Reading a nanobody interface on an rRNA methyltransferase, one step at a time

The target is a ribosomal RNA large subunit methyltransferase I from Bacteroidota, possibly one domain of it. The binder is a nanobody, numbered straight along its chain.

Target sequence: MSRYADGRSVLNCFSYTGAFSVYAFGGGALSVDSVDSSGNAIEKCERNLLLNGFNSYPHSCIKADALKYLDDMNSEYDLIILDPPAFAKHTHQKSSAVRAYRHSNRQAIRKAKPGSFLFTFSCSQVIDNSLFSGIVHSAAIEAEREVKILQQMTQGPDHPVSIFHPEGQYLKGILLYVF

Starting design: QVQLQESGGGLVMTGGSLRLSCAVSGRIPDGSSVAWFRQAPGKEREFVSGMWWSDESTYSADSVKDRFTISRDKTKNTVYLQMNSLKPEDTAVYYCAALADNVTGKSTRPKHFAYWGQGTQVTVSS

Predicted starting complex, target first:
Amino acid sequence: MSRYADGRSVLNCFSYTGAFSVYAFGGGALSVDSVDSSGNAIEKCERNLLLNGFNSYPHSCIKADALKYLDDMNSEYDLIILDPPAFAKHTHQKSSAVRAYRHSNRQAIRKAKPGSFLFTFSCSQVIDNSLFSGIVHSAAIEAEREVKILQQMTQGPDHPVSIFHPEGQYLKGILLYVF
Amino acid sequence: QVQLQESGGGLVMTGGSLRLSCAVSGRIPDGSSVAWFRQAPGKEREFVSGMWWSDESTYSADSVKDRFTISRDKTKNTVYLQMNSLKPEDTAVYYCAALADNVTGKSTRPKHFAYWGQGTQVTVSS
Repeated sequence: MSRYADGRSVLNCFSYTGAFSVYAFGGGALSVDSVDSSGNAIEKCERNLLLNGFNSYPHSCIKADALKYLDDMNSEYDLIILDPPAFAKHTHQKSSAVRAYRHSNRQAIRKAKPGSFLFTFSCSQVIDNSLFSGIVHSAAIEAEREVKILQQMTQGPDHPVSIFHPEGQYLKGILLYVF
Repeated sequence: QVQLQESGGGLVMTGGSLRLSCAVSGRIPDGSSVAWFRQAPGKEREFVSGMWWSDESTYSADSVKDRFTISRDKTKNTVYLQMNSLKPEDTAVYYCAALADNVTGKSTRPKHFAYWGQGTQVTVSS
């Protein structure tokens, strides 16, 4: 999991307080950029990098809308992490959530460097594994990029996804390789 | 709000030294960085050396880390780039820049910088 960061330029979208950014540096990332709309979260992200001694490496902590950041970025990263908040908690929000997941994944896939990894997650209760896989597949088609699913991950006490979400939440996750 | 003005560029021979200055008008927040970038003809801007404003710790591109030193004079509100052992490949327009207001850290990416000087030409002849 963190081994995928070795020697890579990492984008942590929806970074919150930067747990994945710390893990990416721990895995040997050359640089990590962290994006979150919460100023408080971004301040804590910078502090967490400092506490772990990673503030000495190239990094940025960016207060911004992560979807807009994805829209505006260039092809600069070869590891991208998408861990958005639940876009839907209730059934009536399901269609808008599907569009939001598809959009964010499309942009990440479209703008990933050839040979990139993408870790993409959903914590929305109304989006099951089959639907999330379909959304990611549709996003890859729209991005006009060849991708390979390397792993499908589900949260559990002894499951690999728990490394990225140590708080024990049950999540859907997909690891992609983007050609 | 922040304004940056470079000076000190010129023509110098290979092996020579040059000191660039960047006059800073306005306040740089502690979590921000000020950095030098350069752009050679036909190439994109590339990171040279930067300083994190709060503790003055520095970071530099591998290609210059043992030849170039970034420093600061707080009383003059000026950032310097001391360039030693200059090579023809150091020929470029050099820019002083500061991070955008919504960014903190030690970034090396031009897109994270919002405040730019006009640039100063450095030419290294053989």

The starting design leans on its long third loop, CDR3. The backbone of N102, T104, K106 and S107 hydrogen-bonds with the backbone of the target strand H59 to K63. Further along, R109 forms salt bridges with the target's D33 and E76, while K111 reaches Y69 and E76. From CDR2, W52 rests on N55. Structures and effects alike are computed, not measured: each effect comes from comparing a structure prediction model's scores for the interfaces. Whether any of these designs really binds is unknown.

Each step below makes its swaps together on the current lead, the best-ranked design so far. Try guessing each outcome before reading on.

1. What do T104I, K106R and T108V do together in CDR3? In the starting design, T104's side chain hydrogen-bonds to the target's E46, K106 lies against H59, and T108 rests on P58. The trio is expected to be a weaker binder, so the starting design remains the current lead. I104 now packs on E46 without that hydrogen bond, R106 reaches the backbone of N55 and touches S56, and V108 stays on P58. Elsewhere, R109 loses its hydrogen bond to S9, though S107 and H112 each gain one to S60. One likely cost is the oily isoleucine set against a charged glutamate.

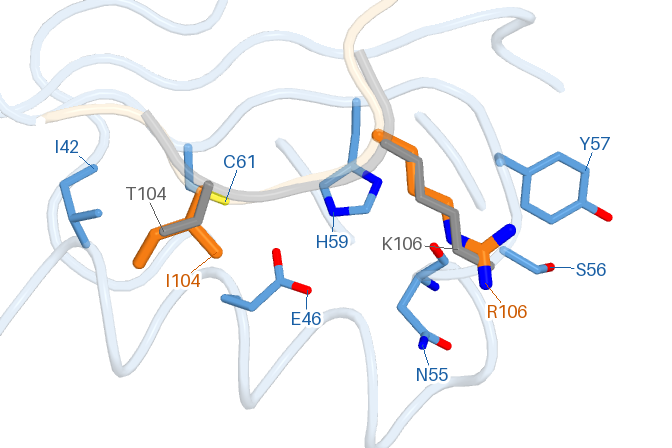
Close-up of T104I and K106R with the target's E46, N55, S56, H59 and C61 among the residues drawn; old side chains are gray, new ones orange and target residues blue. Dashes in these pictures mark polar contacts in a single prediction; the text goes by what most predictions agree on, which may be fewer bonds.

2. Can aromatic rings serve at two CDR3 positions, through G105F and R109W? G105 only grazes E46 and H59, whereas R109 hydrogen-bonds to S9, bridges D33 and E76, and packs on Y77. The pair ranks far worse, and the lead is unchanged. The model finds no reliable placement for either new residue, so there are no new contacts to read. A plausible reason is that tryptophan lacks the positive charge that D33 and E76 attract.

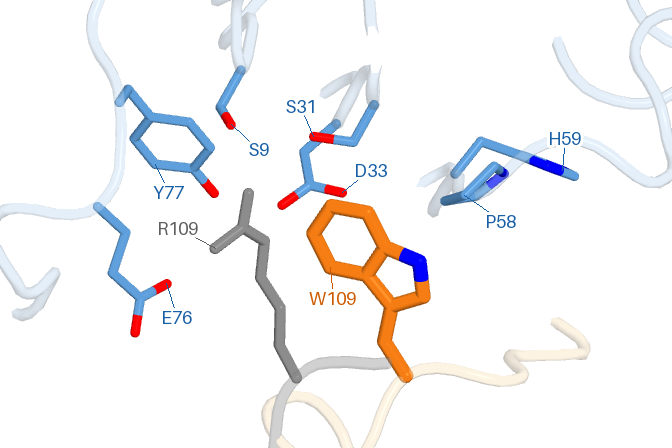
Close-up of R109W with the target's S9, S31, D33, P58, H59, E76 and Y77.

3. What follows from N102L and S107H? N102 sits where CDR3 meets K63, holding that residue's backbone with both its own backbone and its side chain; S107 pairs with H59 through backbone alone. This step brings a large predicted loss, and the current lead stays. Neither new side chain is placed with confidence. Leucine cannot replace the hydrogen bond made by asparagine's side chain, which may be part of the trouble.

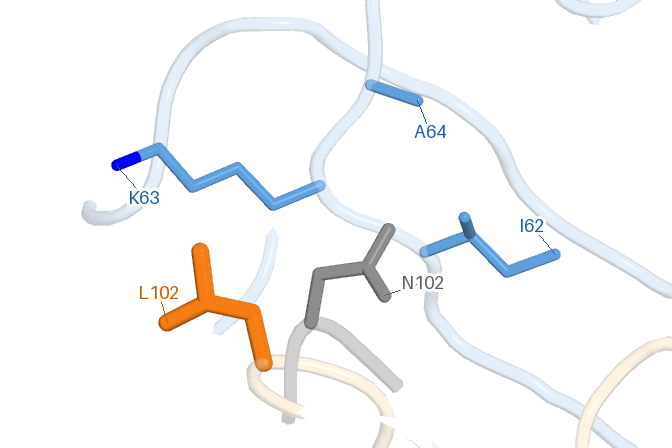
Close-up of N102L, laid onto the earlier design's pose, with the target's I62, K63 and A64.

4. Do smaller changes of chemistry fare differently, with N102D, T104S and R109Y? The old residues touch K63, E46 with C61, and the S9, D33, E76 and Y77 group, in that order. The set is expected to be a much weaker binder and is not kept. D102 keeps only the backbone bond to K63. S104 still bonds to E46, and its side chain adds a hydrogen bond to the backbone of C61. Y109 packs on D33, E76 and Y77 and bonds to the backbone of E76, while nearby K111 loses its hydrogen bond to Y69. Tyrosine covers much of the same surface, but it cannot form arginine's salt bridges, a likely weakness.

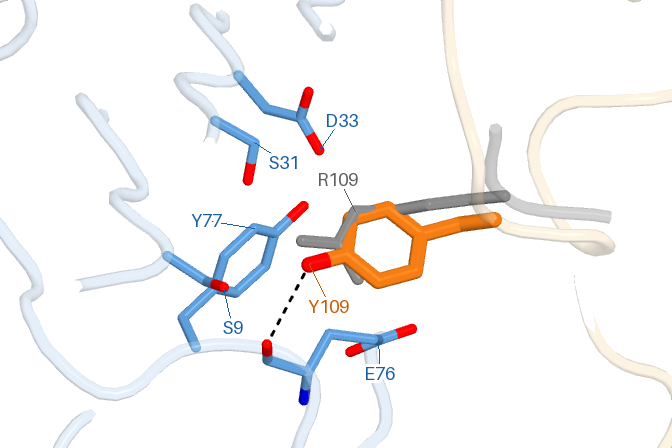
Close-up of R109Y with the target's S9, S31, D33, E76 and Y77.

5. What if the residue at 109 is small and polar, as in G105F with R109T? The starting contacts are those of step 2: a glancing touch from G105, and the charged network of R109. Again the pair ranks far worse, and the lead holds. Both new residues lack a trustworthy position. Threonine is short as well as uncharged, so it probably cannot stand in for arginine here, though F105 may share the blame.

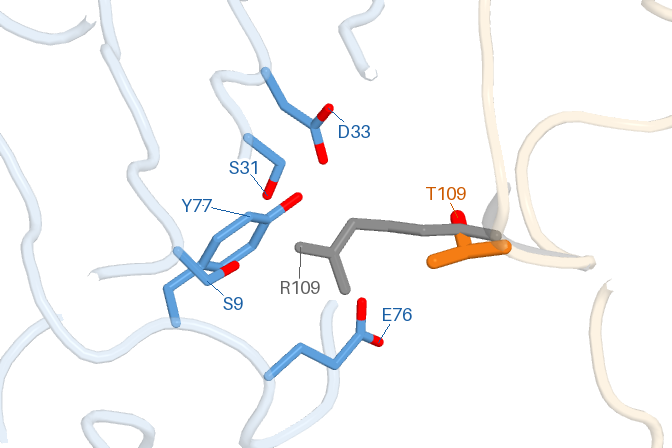
Close-up of R109T, laid onto the earlier design's pose, with the target's S9, S31, D33, E76 and Y77.

6. How does the interface respond to W52Y in CDR2 and K111R in CDR3? W52 packs on N55, and K111 hydrogen-bonds to Y69, packs on Y69 and E76, and forms a salt bridge with E76. The pair ranks better, so both swaps carry forward into a new current lead. Y52 makes only slight contact, now with E46. R111 keeps everything lysine had and also packs on M73. Arginine's larger charged group may simply cover more of this patch, but the two swaps are not tested apart.

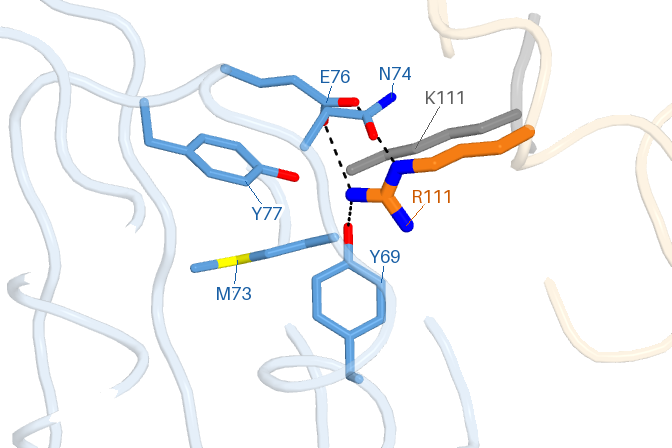
Close-up of K111R with the target's Y69, M73, N74, E76 and Y77.

7. What happens with V103H, T104L and R109A? In the current lead, V103 packs on I62, T104 bonds to E46 and to the backbone of C61, and R109 holds S9, D33, E76 and Y77. The trio is expected to hurt badly, and the lead stays. H103 still covers I62, and L104 packs on E43 and E46 while keeping its backbone bond. A109, however, has no steady contact with the target. Losing the whole charged side chain at 109 is the most visible change, and a likely contributor.

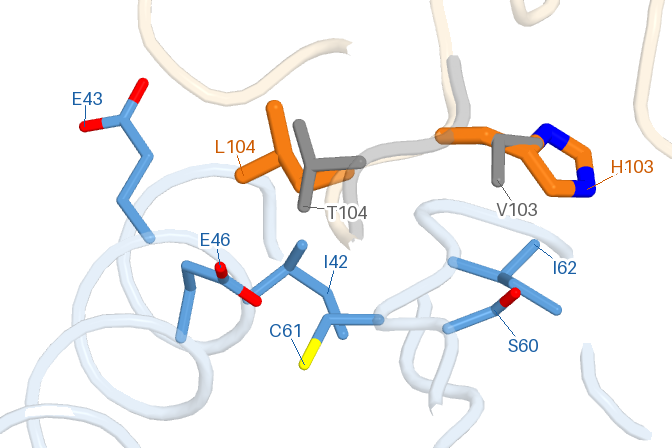
Close-up of V103H and T104L with the target's I42, E43, E46, S60, C61 and I62.

8. Can K106D and S107L be tolerated in the middle of CDR3? K106's side chain bonds to the backbone of N55 and packs on H59; both residues also pair with H59 through their backbones. It is a large predicted loss, and neither swap is kept. No dependable pose emerges for D106 or L107. Leucine is bulkier than serine, as is the histidine of step 3, so space at 107 may be limited.

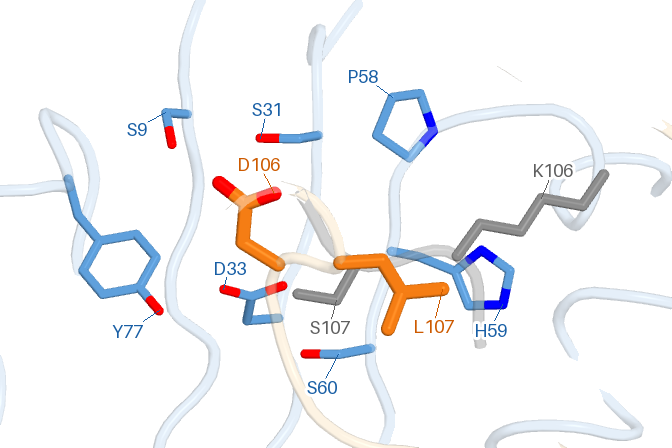
Close-up of K106D and S107L, laid onto the earlier design's pose, with the target's S9, S31, D33, P58, H59, S60 and Y77.

9. Does another aromatic pair, G105Y with R109F, change the picture? G105 still has only its light touch on E46 and H59, and R109 still bridges D33 and E76. The pair ranks far worse, leaving the current lead in place. The model cannot settle either ring. Phenylalanine offers neither charge nor polarity to two acidic residues, a reason that fits the other swaps tried at 109.

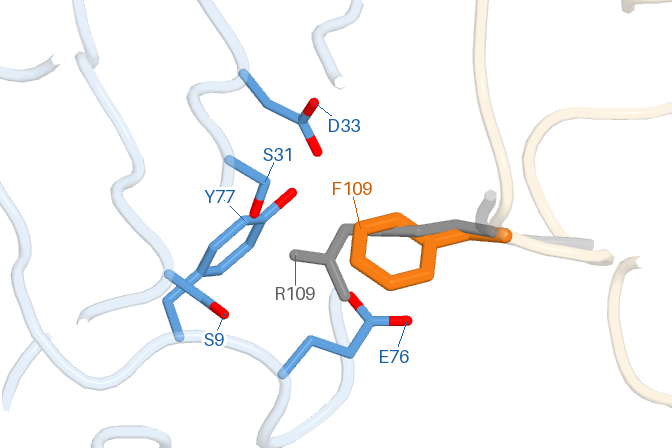
Close-up of R109F with the target's S9, S31, D33, E76 and Y77.

10. What do D55E in CDR2 and T108N in CDR3 bring? D55 has no steady contact, and T108 lightly touches P58. Together they are expected to be a much weaker binder, so the lead is untouched. E55 still makes no steady contact. N108 gains several hydrogen bonds, to the backbones of Y57 and H59, and packs on P58. Yet the whole pose shifts: T104 now pairs with K63, and N102 loses all its contacts there. Those local gains probably do not repay the lost N102 anchor.

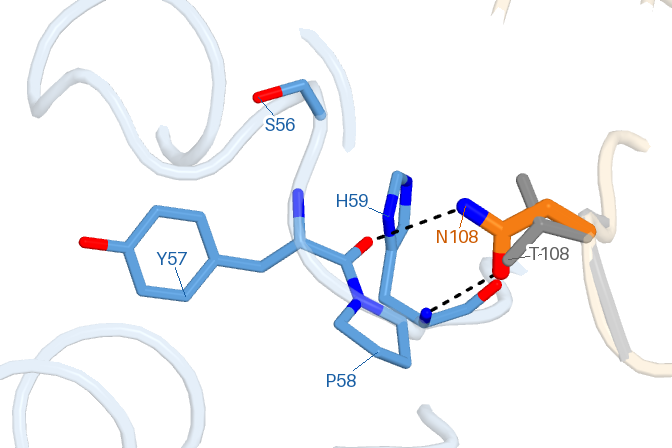
Close-up of T108N, with the old binder laid onto the new pose, and the target's S56, Y57, P58 and H59.

11. How do two large rings fare near the start of CDR3, with N102Y and G105F? N102 grips the backbone of K63 and packs on its side, while G105 barely meets the target. A heavy predicted loss follows, and nothing carries forward. Neither ring finds a confident position. Glycine has no side chain at all, so a bulky ring at 105 may not fit, but N102Y changes at the same time.

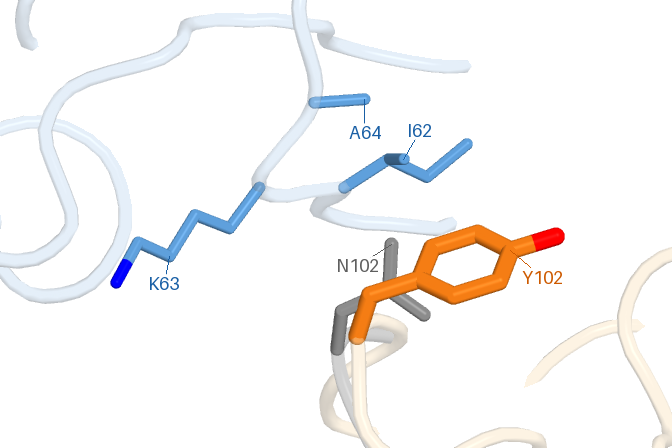
Close-up of N102Y with the target's I62, K63 and A64.

12. Would a polar but uncharged residue do at 109, in N102L with R109Q? N102 holds K63 as before, and R109 keeps its bonds to S9, D33 and E76. The pair ranks far worse; the current lead remains. This time the pose is readable. L102 keeps its backbone bond and packing on K63 but loses the side-chain bond. Q109 hydrogen-bonds to D33 and Y77 and packs on E76. Glutamine can share hydrogen bonds but carries no charge, which may explain part of the loss.

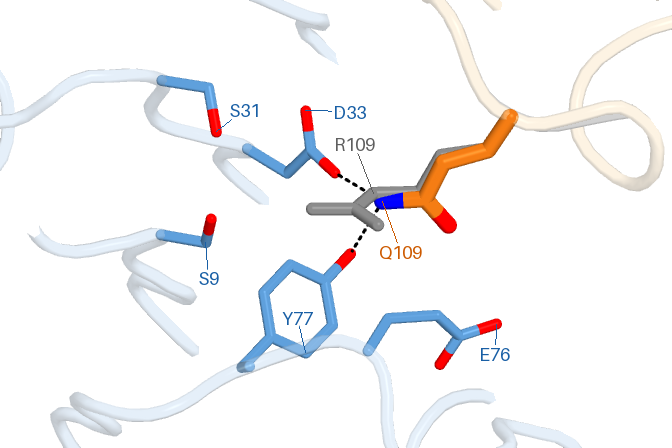
Close-up of R109Q with the target's S9, S31, D33, E76 and Y77.

13. What is the effect of T104S and K106L? T104 bonds to E46 and pairs with C61, while K106 reaches the backbone of N55 and packs on H59. The pair is a predicted gain, and both swaps join the current lead. S104 packs on E46 and adds a side-chain bond to the backbone of C61. L106 moves its packing to S56 and keeps its backbone pairing with H59. In CDR2, Y52 now packs on E46, D55 bonds to N55, and Y59 packs on P58. Serine's small polar side chain seems to suit 104, but the step cannot separate it from L106.

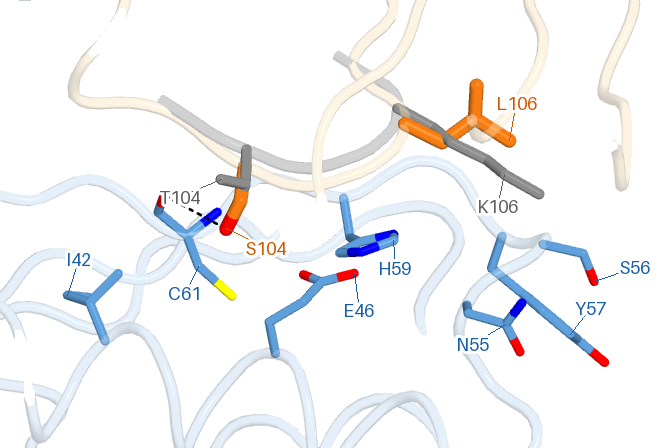
Close-up of T104S and K106L with the target's I42, E46, N55, S56, Y57, H59 and C61.

14. What do G31R in CDR1, E56S in CDR2 and T108I in CDR3 add? G31 just brushes E46, E56 touches nothing steadily, and T108 packs on P58. The trio ranks about level with the current lead, which is kept. R31 packs on E46, S56 remains without contact, I108 stays on P58, and R109 gains a hydrogen bond to S31. The contacts do not explain why these additions bring no predicted gain.

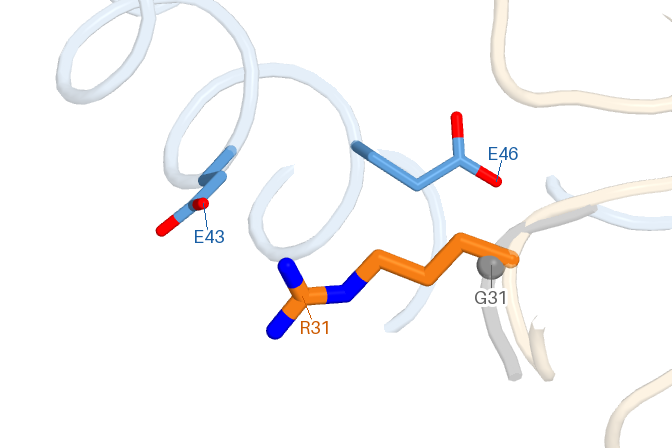
Close-up of G31R with the target's E43 and E46.

15. And G31R with S54G in CDR2 and A114G in CDR3? G31 has the same faint contact with E46; S54 and A114 have none that lasts. This combination is expected to help, and all three swaps carry forward. R31 bonds to the backbone of E43 and packs on E46 and R47, although its charge lies close to the like charge of R47. Neither glycine touches the target steadily. Attraction to the acidic E43 and E46 may favor R31, but step 14 also has it without gain, so credit stays open.

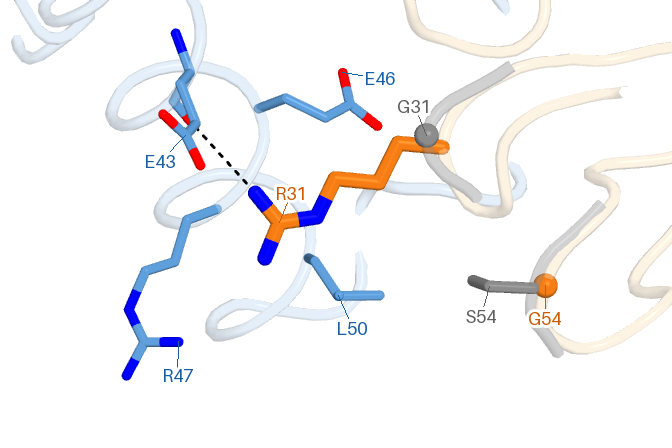
Close-up of G31R and S54G with the target's E43, E46, R47 and L50.

The last lead is the best design overall, and it ranks far better than the starting one. It carries G31R, W52Y, S54G, T104S, K106L, K111R and A114G.

Final design: QVQLQESGGGLVMTGGSLRLSCAVSGRIPDRSSVAWFRQAPGKEREFVSGMYWGDESTYSADSVKDRFTISRDKTKNTVYLQMNSLKPEDTAVYYCAALADNVSGLSTRPRHFGYWGQGTQVTVSS

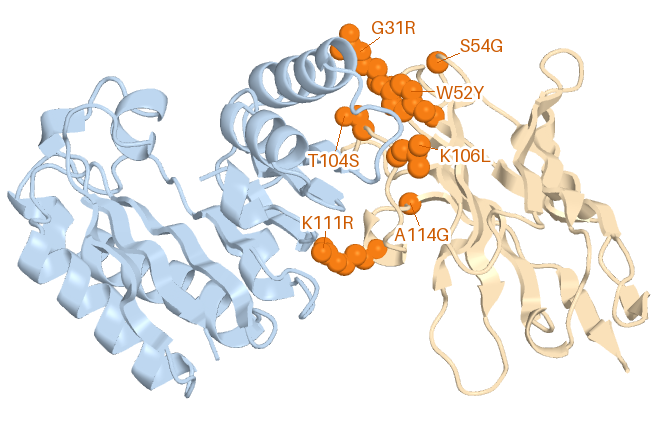
The whole final complex, with the target pale blue, the binder pale orange and the side chains that differ from the start shown as orange spheres.

What does this target want from a binder? The predictions favor a CDR3 whose backbone pairs with the strand H59 to K63, anchored by asparagine at 102. Every replacement there ranks far worse, always alongside other swaps. They favor arginine at 109, between D33 and E76: aromatic, small and uncharged polar substitutes all come with large losses, though never alone. Arginine at 111 suits the patch of Y69, M73 and E76. At 104, a small polar serine appears in a gain, while oily residues appear only in losses. Leucine at 106 is part of that same gain. Position 108 seems to accept an oily residue on P58, but asparagine there accompanies a shifted pose. Glycine at 105 and serine at 107 are best left alone, since bulkier side chains appear only in steps that rank far worse. Tyrosine at 52 and arginine at 31 sit in winning combinations, near E46, but their separate worth is unproven.